How does a small protein hold on to a mostly helical surface where charged, polar and greasy side chains lie close together? Covering nonpolar groups can help binding, but any polar group taken out of water needs a new partner. The target here is a DUF4375 domain-containing protein from Planctomycetaceae, possibly just one domain of it, and the binder is a 63-residue minibinder.

Target sequence: MSERLEEKTNPLMEAVTSDARWELEDELLVQVLGFTLYGYAFGVGRVIFLMDVEDINASVAGQLAALGVGPKYAQGLVEAAFECFMNEEDQSVHSQLVNIGHSHIASEDLSECVESIFKNTETLREHME

Starting binder: MKTRIVAYGAKFEQSDRTVYSLFTIDVDEDLDDEEVEEEARRVIEKFAESNGRKLKKIKRLKN

Predicted starting complex, target first:
């Protein structure tokens, strides 16, 4: 089950983590990636592969942990993404990131999604300056 | 009590590095914007202390 999901998410993860702008110590970037990845994985998992939510969430948490973040951090990020995605009143930036990832589930080329991860990170950083 | 989720970004200092992070915070639905800011600052400041970070700025993130 998760193997099929990971065949779809691996190109996204590889493109992001191989980019010169990638830095594991950039906590904001990791969070933007995590929320965007979650939206993509949820859409692919639910819509294309009809996976249970728990299996999707476990796969995403595992992929984030495999980057080198702590397992508890990865799990917490996935839980936050799930809550934002399911909250009917949520208009947060987190929900927007999840929706961006979700919007790419039918895309044949993920380069726009990859670029959005880095550009959105910089936009958010500038807002916090 | 009813709550709603608000999103904040935070700028920290840690060991001469600048660290930025995002937060989702459950707040009382009835709080006005100023009260939300106070609660968010309290929560994020507590996180900063627990993680050896110095809070420099918070910002509510919308749209």
């Amino acid at each position: 089950m998760s193997e099929r999901l990971e065949e779809k998410t691996n190109p996204l993860m590889e493109a992001v983590t191989s980019d010169a702008r990638w830095e594991l110590e950039d906590e904001l970037l990791v969070q933007v990636l995590g929320f965007t990845l979650y939206g993509y994985a949820f859409g692919v998992g639910r819509v294309i592969f009809l996976m249970d939510v728990e299996d999707i969430n476990a796969s995403v948490a595992g992929q984030l942990a495999a980057l080198g973040v702590g397992p508890k951090y990865a799990q917490g990020l996935v839980e936050a993404a799930f809550e934002c995605f399911m909250n009917e009143e949520d208009q947060s930036v987190h929900s927007q990131l999840v929706n961006i990832g979700h919007s790419h589930i039918a895309s044949e080329d993920l380069s726009e999604c990859v670029e959005s991860i880095f550009k959105n990170t910089e936009t958010l950083r500038e807002h916090m300056e | 009590m009813k709550t709603r989720i608000v999103a904040y970004g935070a700028k920290f200092e840690q060991s001469d590095r600048t660290v930025y992070s995002l937060f989702t915070i459950d707040v009382d639905e009835d709080l006005d914007d100023e009260e939300v800011e106070e609660e968010a600052r309290r929560v994020i400041e507590k996180f900063a202390e627990s993680n050896g970070r110095k809070l420099k700025k918070i910002k509510r993130l919308k749209n």

All structures and outcomes here are computed by a model, and none is measured in a laboratory.

In the starting design, the binder's second strand lies against target residues including E27, L28, Q31, H94 and M128. Each new design is made from, and compared with, the best so far, called the reference.

## Design 1: position 37

Q: What happens with E to Y at position 37, in the binder's helix?

A: By the model, the design is about as likely to bind, and the reference stays. Neither side chain keeps any contact with the target, which probably explains why trading a charge for an aromatic ring matters so little.

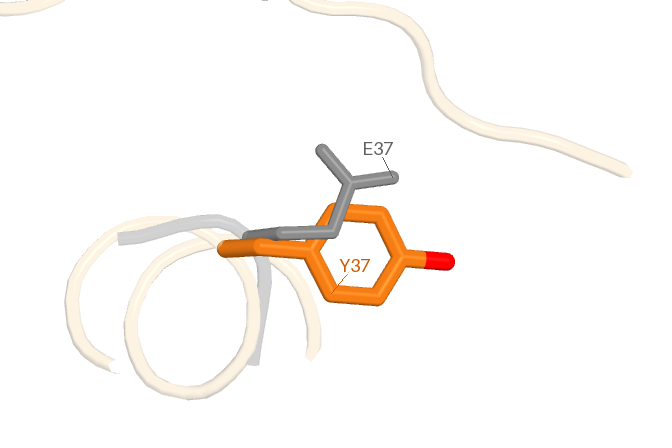
E to Y at position 37, with no target residue near enough to draw; close-ups show old side chains in gray, new ones in orange and target residues in blue. Throughout, dashed lines are the polar contacts of just the one model drawn; the discussion ignores those that don't recur across predictions.

## Design 2: positions 5 and 53

Q: What about I to L at position 5, in the first strand, with R to K at position 53, in a loop?

A: The model finds binding less likely, so both are dropped. Binder I5 only grazes target N87 and D90, while binder R53 forms a salt bridge with target E27. The new design cannot be placed with confidence. Lysine keeps the charge but lacks arginine's broad hydrogen-bonding tip, a possible cause, though either change could be responsible.

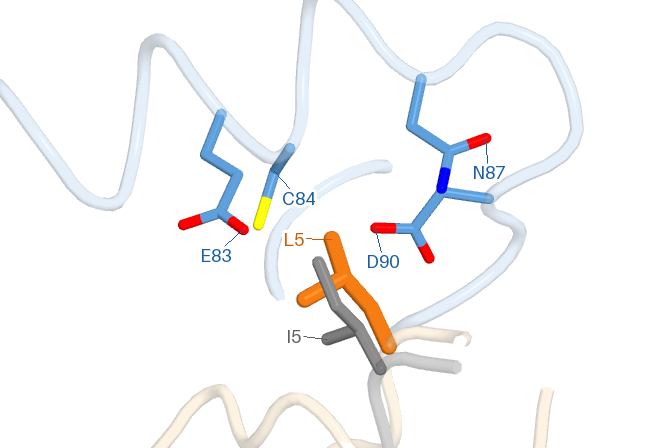
I to L at position 5, with target E83, C84, N87 and D90.

## Design 3: positions 31 and 61

Q: How does the binder fare with L to Y at position 31 and L to F at position 61, both in loops?

A: It is more likely to bind, by the model, and becomes the reference. Binder position 31 stays clear of the target. Binder L61 rests on target V93, whereas F61 also reaches L124, H127 and M128. A hydrophobic ring suits this largely nonpolar patch, but the gain belongs to the pair, and wider contact may not be its cause.

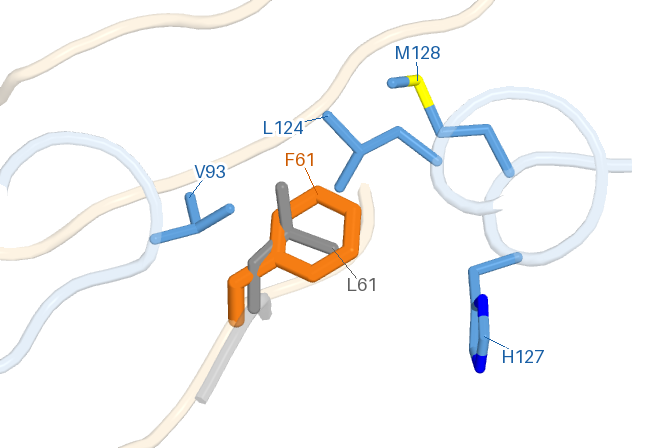
L to F at position 61, with target V93, L124, H127 and M128.

## Design 4: positions 20 and 21

Q: What follows from Y to V at position 20 and S to V at position 21, in the second strand?

A: Binding becomes less likely in the model, and neither is kept. Binder Y20 lies against target L28, R125, M128 and E129, hydrogen bonding to E129 and, backbone to backbone, to L28. V20 keeps only the packing with L28 and M128. Binder V21 still touches target E27 but cannot make serine's hydrogen bonds to E27 and Q31. Binder K11 also loses its salt bridge with target E129. Together, the valines seem to leave too many polar groups unpartnered.

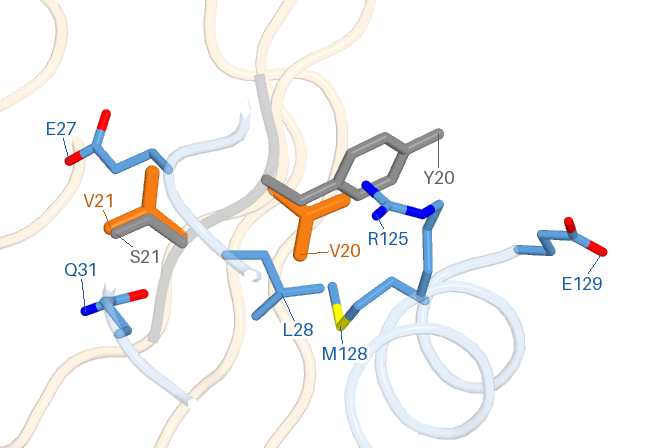
Y to V at position 20 and S to V at position 21, with target E27, L28, Q31, R125, M128 and E129.

## Design 5: positions 19 and 23

Q: On the same strand, what do V to L at position 19 and F to W at position 23 do?

A: The predicted chance of binding is about level, and the reference stands. Binder V19 leans on target E27, while L19 merely brushes E25. Either ring at binder position 23 skims target H94. Binder S21 loses its hydrogen bonds and L22 gains contact with target L124, so the shifts may offset each other.

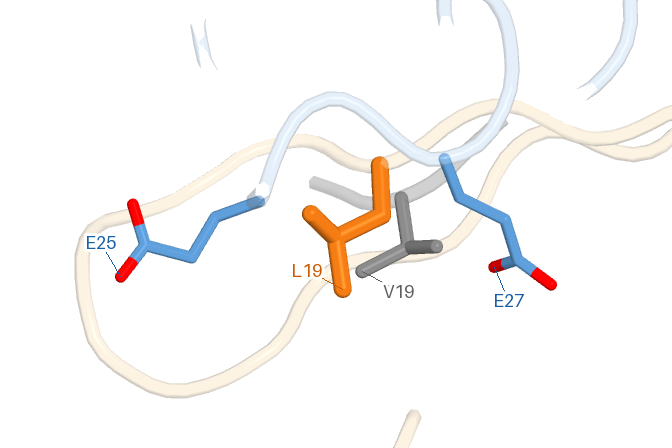
V to L at position 19, with target E25 and E27.

## Design 6: position 24

Q: What is the effect of T to V at position 24, also in the second strand?

A: The model rates this design less likely to bind, and it is set aside. Binder T24 touches target H94. Valine, with a methyl in place of the hydroxyl, adds target F35, A80 and C84, but the salt bridge from binder K11 to target E129 disappears. The extra nonpolar contact may shift the binder at the expense of that charge pair.

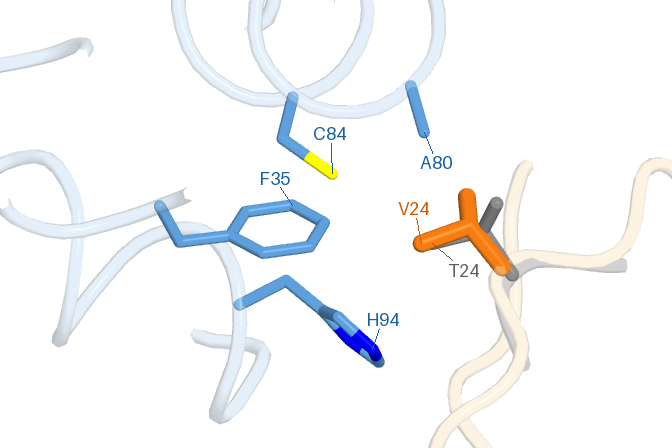
T to V at position 24, with target F35, A80, C84 and H94.

## Design 7: positions 11 and 63

Q: What comes of K to E at position 11, in the first strand, with N to M at position 63, the binder's last residue?

A: By the model, binding is much less likely, and both are discarded. In the reference, binder K11 pairs with target E129 and binder N63 rests against target Q91. No reliable placement emerges afterward. Repulsion between the new glutamate and E129 is a plausible cause, although the methionine may contribute.

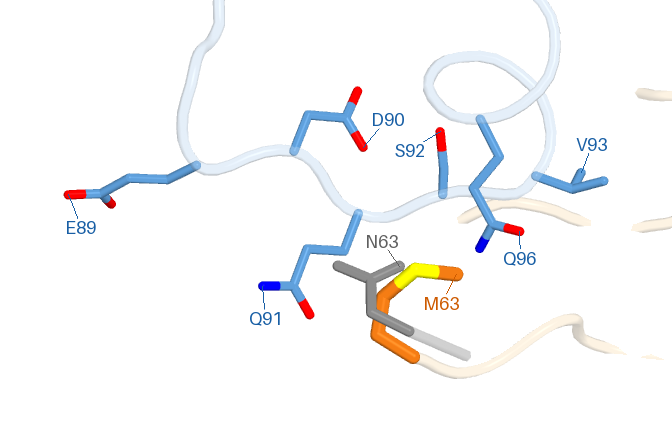
N to M at position 63, with target E89, D90, Q91, S92, V93 and Q96.

## Design 8: position 59

Q: How does K to V at position 59, in the third strand, turn out?

A: This design is more likely to bind, by the model, and is the new reference. Binder K59 just reaches target H127, and V59 lightly touches both H127 and M128. So small a difference explains little. Valine favors strands and removes a charge beside a nonpolar patch, either of which might help.

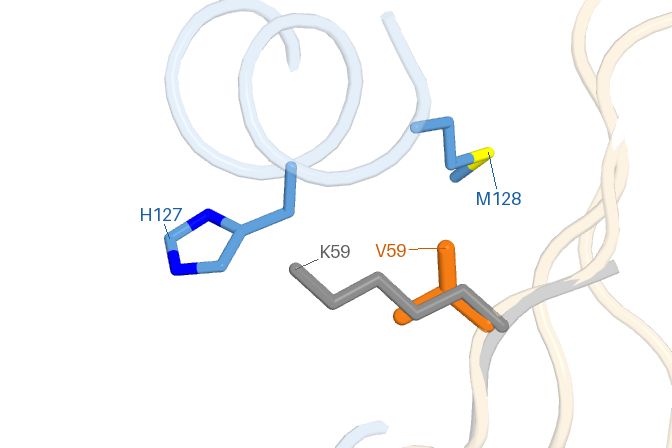
K to V at position 59, with target H127 and M128.

## Design 9: position 53

Q: What does R to F at position 53 do in its loop?

A: It leaves the binder far less likely to bind in the model, so arginine stays. The salt bridge to target E27 vanishes, and F53 finds no lasting partner. Binder V19 and S21 also let go of E27. Elsewhere, binder I5 meets target E83 and C84, and binder D26 comes near the like-charged E83. Arginine appears to hold this side of the interface in position.

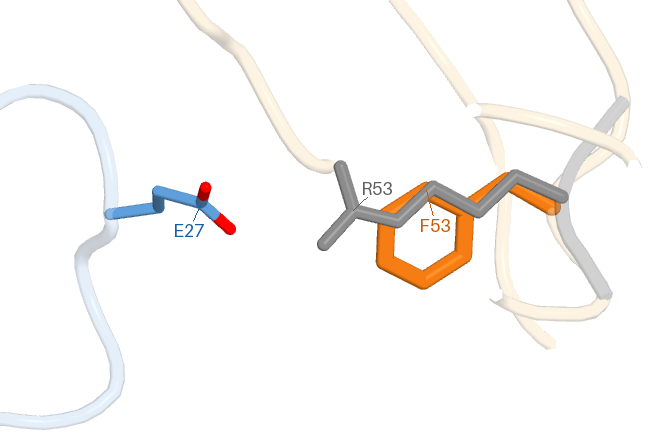
R to F at position 53, with target E27.

## Design 10: positions 30 and 43

Q: What about D to E at position 30, in a loop, with V to A at position 43, in the helix?

A: The model sees binding as no more or less likely, and neither is adopted. Both binder positions lack stable target contact before and after, consistent with the indifference to a longer acid and a smaller nonpolar side chain.

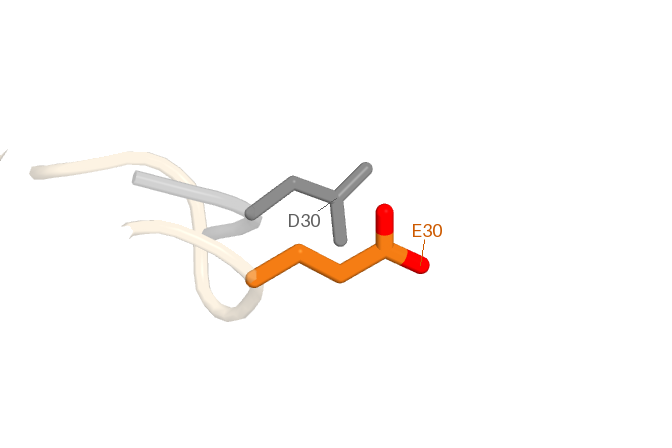
D to E at position 30, with no target residue near enough to draw.

## Design 11: positions 21 and 59

Q: How do S to T at position 21 and V to A at position 59, both in strands, affect the binder?

A: They make it less likely to bind, by the model, and are not retained. Binder T21 keeps the hydrogen bond to target E27 but loses the one to Q31. Binder A59 still grazes target H127 but no longer M128. New contacts, binder L22 with target M128 and a backbone hydrogen bond from binder R60 to target H127, apparently do not compensate. Either change could carry the cost.

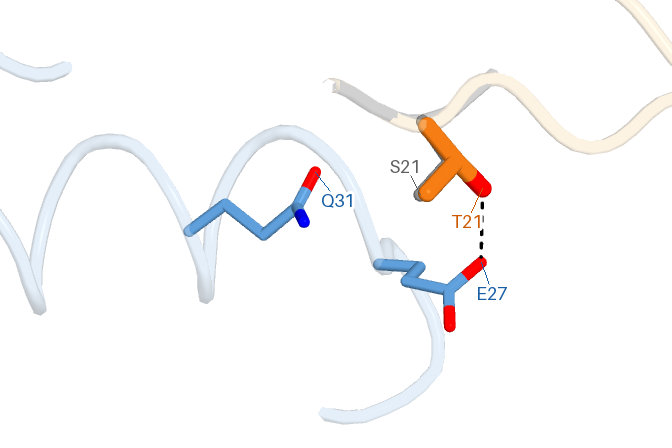
S to T at position 21, with target E27 and Q31.

## Design 12: positions 23 and 61

Q: What results from F to S at position 23, in the second strand, and F to Y at position 61, in the final loop?

A: The modelled outcome is a design less likely to bind, so the reference holds. Binder position 23 remains at the fringe of target H94. Binder Y61 keeps phenylalanine's contacts and adds a hydrogen bond to the backbone of target L124. Binder V19 slips off target E27, and S21 loses its hydrogen bonds. Similar losses are tolerated in design 5, so the contacts leave this result partly unexplained.

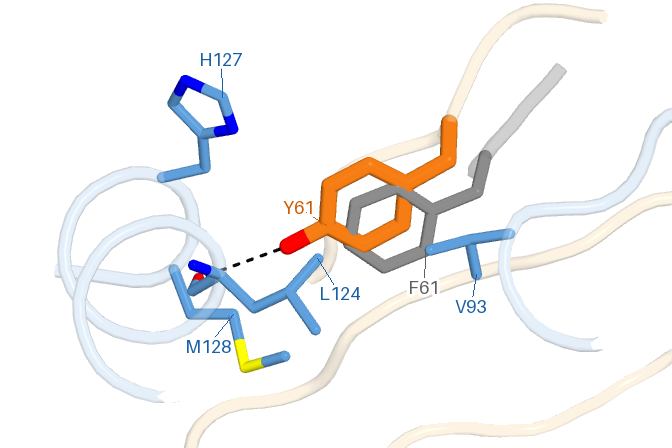
F to Y at position 61, with target V93, L124, H127 and M128.

## Design 13: position 7

Q: What happens with A to I at position 7, in the first strand?

A: Binding is about equally likely by the model, and alanine remains. Binder A7 skims target S92, V93 and H94, while I7 presses against V93 and H94. Binder L22 gains target M128, but V19 leaves target E27 and T24 leaves H94. The added bulk seems to trade some contacts for others.

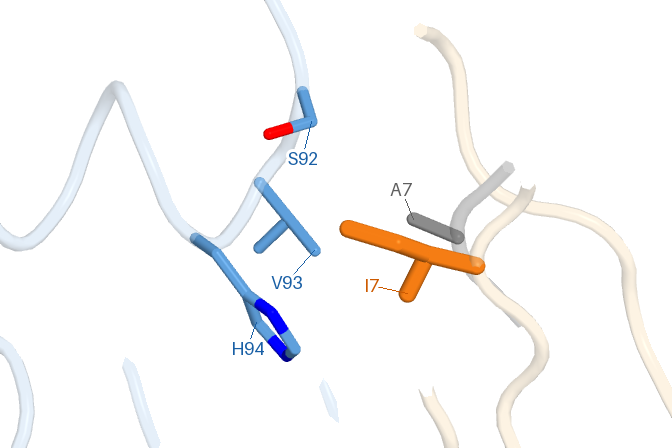
A to I at position 7, with target S92, V93 and H94.

## Design 14: positions 7 and 10

Q: And A to V at position 7 with A to L at position 10, on that same strand?

A: The model judges the pair less likely to bind, and it goes no further. Binder V7 settles against target H94, L10 only brushes target M128 as alanine does, and binder L22 gains M128. These contacts do not explain the decline. Since isoleucine is tolerated at position 7, the leucine is a suspect, but an unproven one.

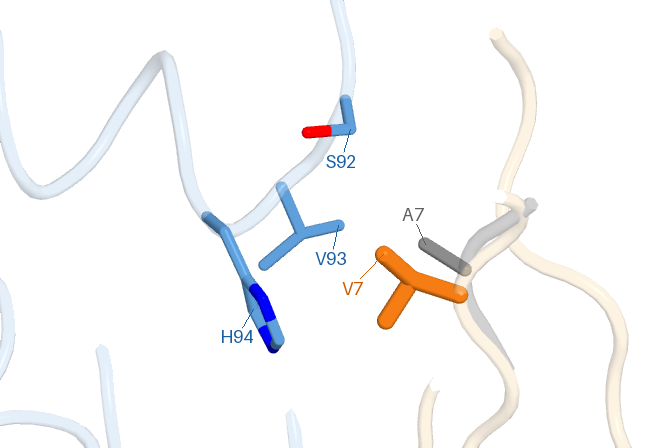
A to V at position 7, with target S92, V93 and H94.

## Design 15: positions 5 and 19

Q: What do I to S at position 5, in the first strand, and V to I at position 19, in the second, bring?

A: They give a design more likely to bind, by the model, which takes over as the reference. Binder I5 grazes target E83, whereas S5 stays clear. Binder I19 lies against target E27 as valine does. Binder L22 gains target M128, and T24 gives up H94. Isoleucine may cover the nonpolar stem of E27 better, or less bulk at position 5 may help the binder settle; the two cannot be separated.

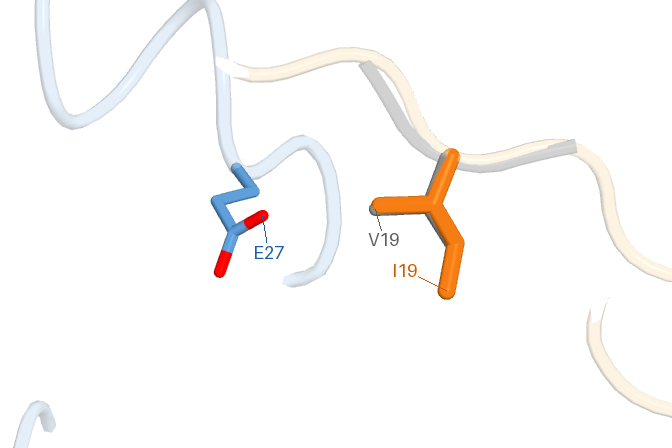
V to I at position 19, with target E27.

## Design 16: position 9

Q: What is the result of G to D at position 9, in the first strand?

A: The design is far less likely to bind in the model, and glycine is kept. Binder G9 sits just within reach of target M128. With aspartate, the model cannot settle on a bound arrangement. Probably there is little room here, and a charge is costly to bury against methionine.

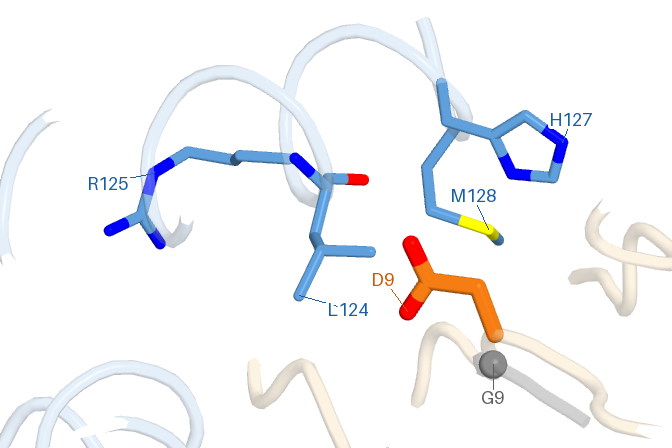
G to D at position 9, with target L124, R125, H127 and M128.

## Design 17: positions 61 and 63

Q: In the final loop, how do F to K at position 61 and N to T at position 63 fare?

A: Predicted binding becomes much less likely, so both are rejected. Binder K61 retains target V93 and L124 but loses H127 and M128. Binder T63 has only slight contact with target Q91, and binder K57 no longer rests on target E129. A charge on the nonpolar patch is a reasonable explanation, though threonine may share the blame.

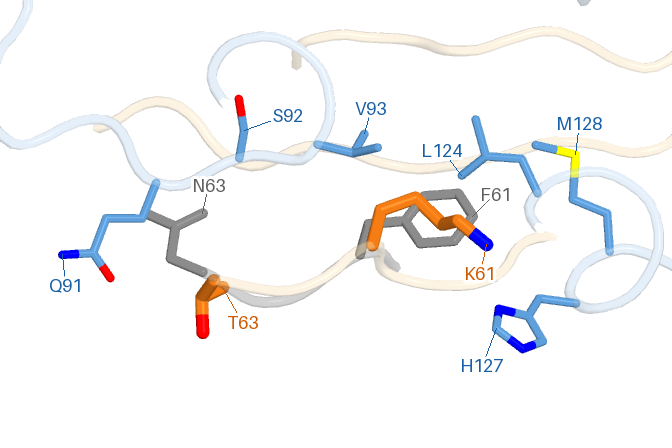
F to K at position 61 and N to T at position 63, with target Q91, S92, V93, L124, H127 and M128.

## Design 18: positions 9 and 11

Q: What about G to L at position 9 with K to R at position 11, both in the first strand?

A: By the model, this binder is far less likely to bind, and the reference is unchanged. Binder L9 reaches target L28, L124 and M128, but L22 loses M128. Binder R11 merely skims M128, without lysine's salt bridge to target E129, and binder K57 moves its hydrogen bond from the backbone of E129 to that of M128. Leucine may wedge the surfaces out of alignment, although arginine's part is not isolated.

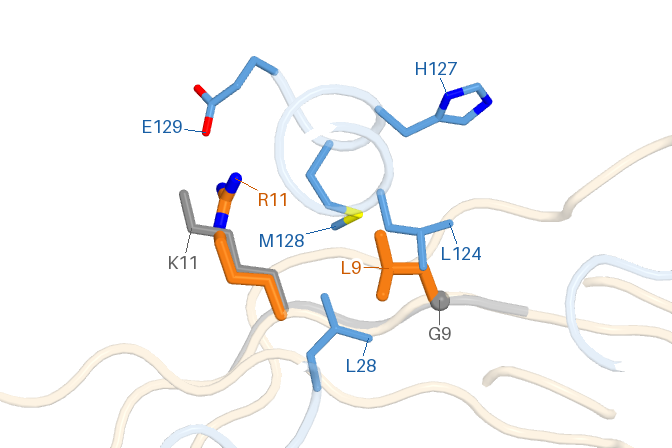
G to L at position 9 and K to R at position 11, with target L28, L124, H127, M128 and E129.

## Design 19: position 61

Q: What does F to I at position 61 do in the final loop?

A: The model finds it about as likely to bind, and phenylalanine stays. Binder I61 keeps target V93 and L124 but not H127 and M128. Meanwhile binder L22 gains target L124, T24 hydrogen bonds to H94, and N63 to the backbone of Q91. Lysine covers the same residues in design 17, which suggests that nonpolar character matters more here than reach.

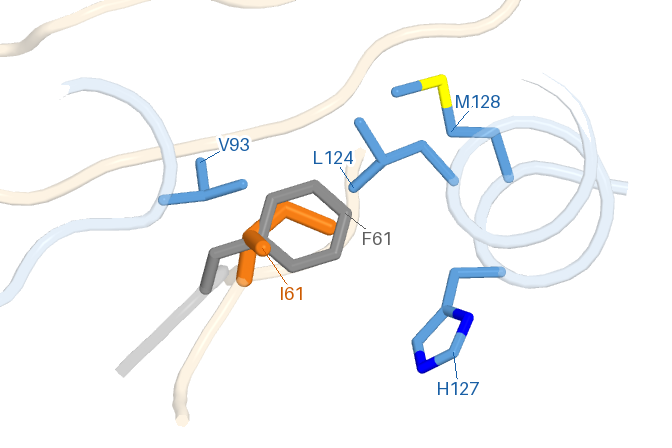
F to I at position 61, with target V93, L124, H127 and M128.

## What the target asks of a binder

Design 15 is the best overall: far more likely to bind than the start, by the model, with a confidently predicted interface. It carries I to S at position 5, V to I at 19, L to Y at 31, K to V at 59 and L to F at 61.

Final binder: MKTRSVAYGAKFEQSDRTIYSLFTIDVDEDYDDEEVEEEARRVIEKFAESNGRKLKKIVRFKN

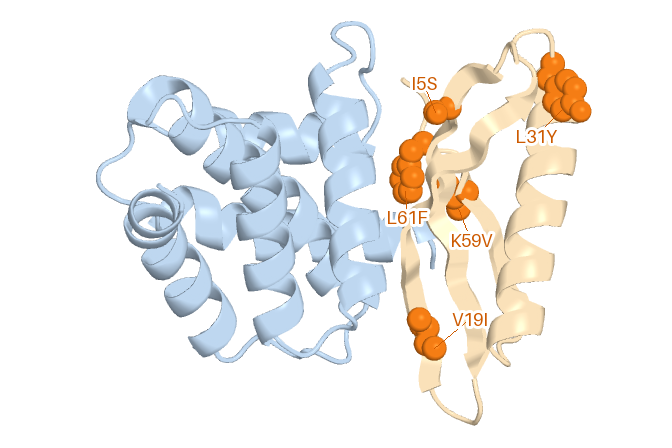
The final complex, with the target in pale blue, the binder in pale orange and side chains that differ from the start as orange spheres.

The predictions favor a binder whose second strand carries the center of the interface. Y20 spans target L28, R125, M128 and E129, the small polar S21 hydrogen bonds to E27 and Q31, and the nonpolar L22 lies on L28, H94 and M128. A branched nonpolar residue at position 19 rests against target E27.

They also favor positive partners for the target's acids, with binder R53 facing E27 and K11 facing E129, where K57 adds a backbone hydrogen bond. Beside the patch of target V93, L124, H127 and M128, they prefer valine at binder position 59 and phenylalanine or isoleucine at 61.

The model argues against losing the arginine at binder position 53, replacing glycine at 9 or putting valine at 24. On the evidence of paired changes, it also disfavors an acid at 11, a charge at 61 and valines at 20 and 21. Extra nonpolar contact is no guarantee of better predicted binding, especially when a charge pair is lost along the way.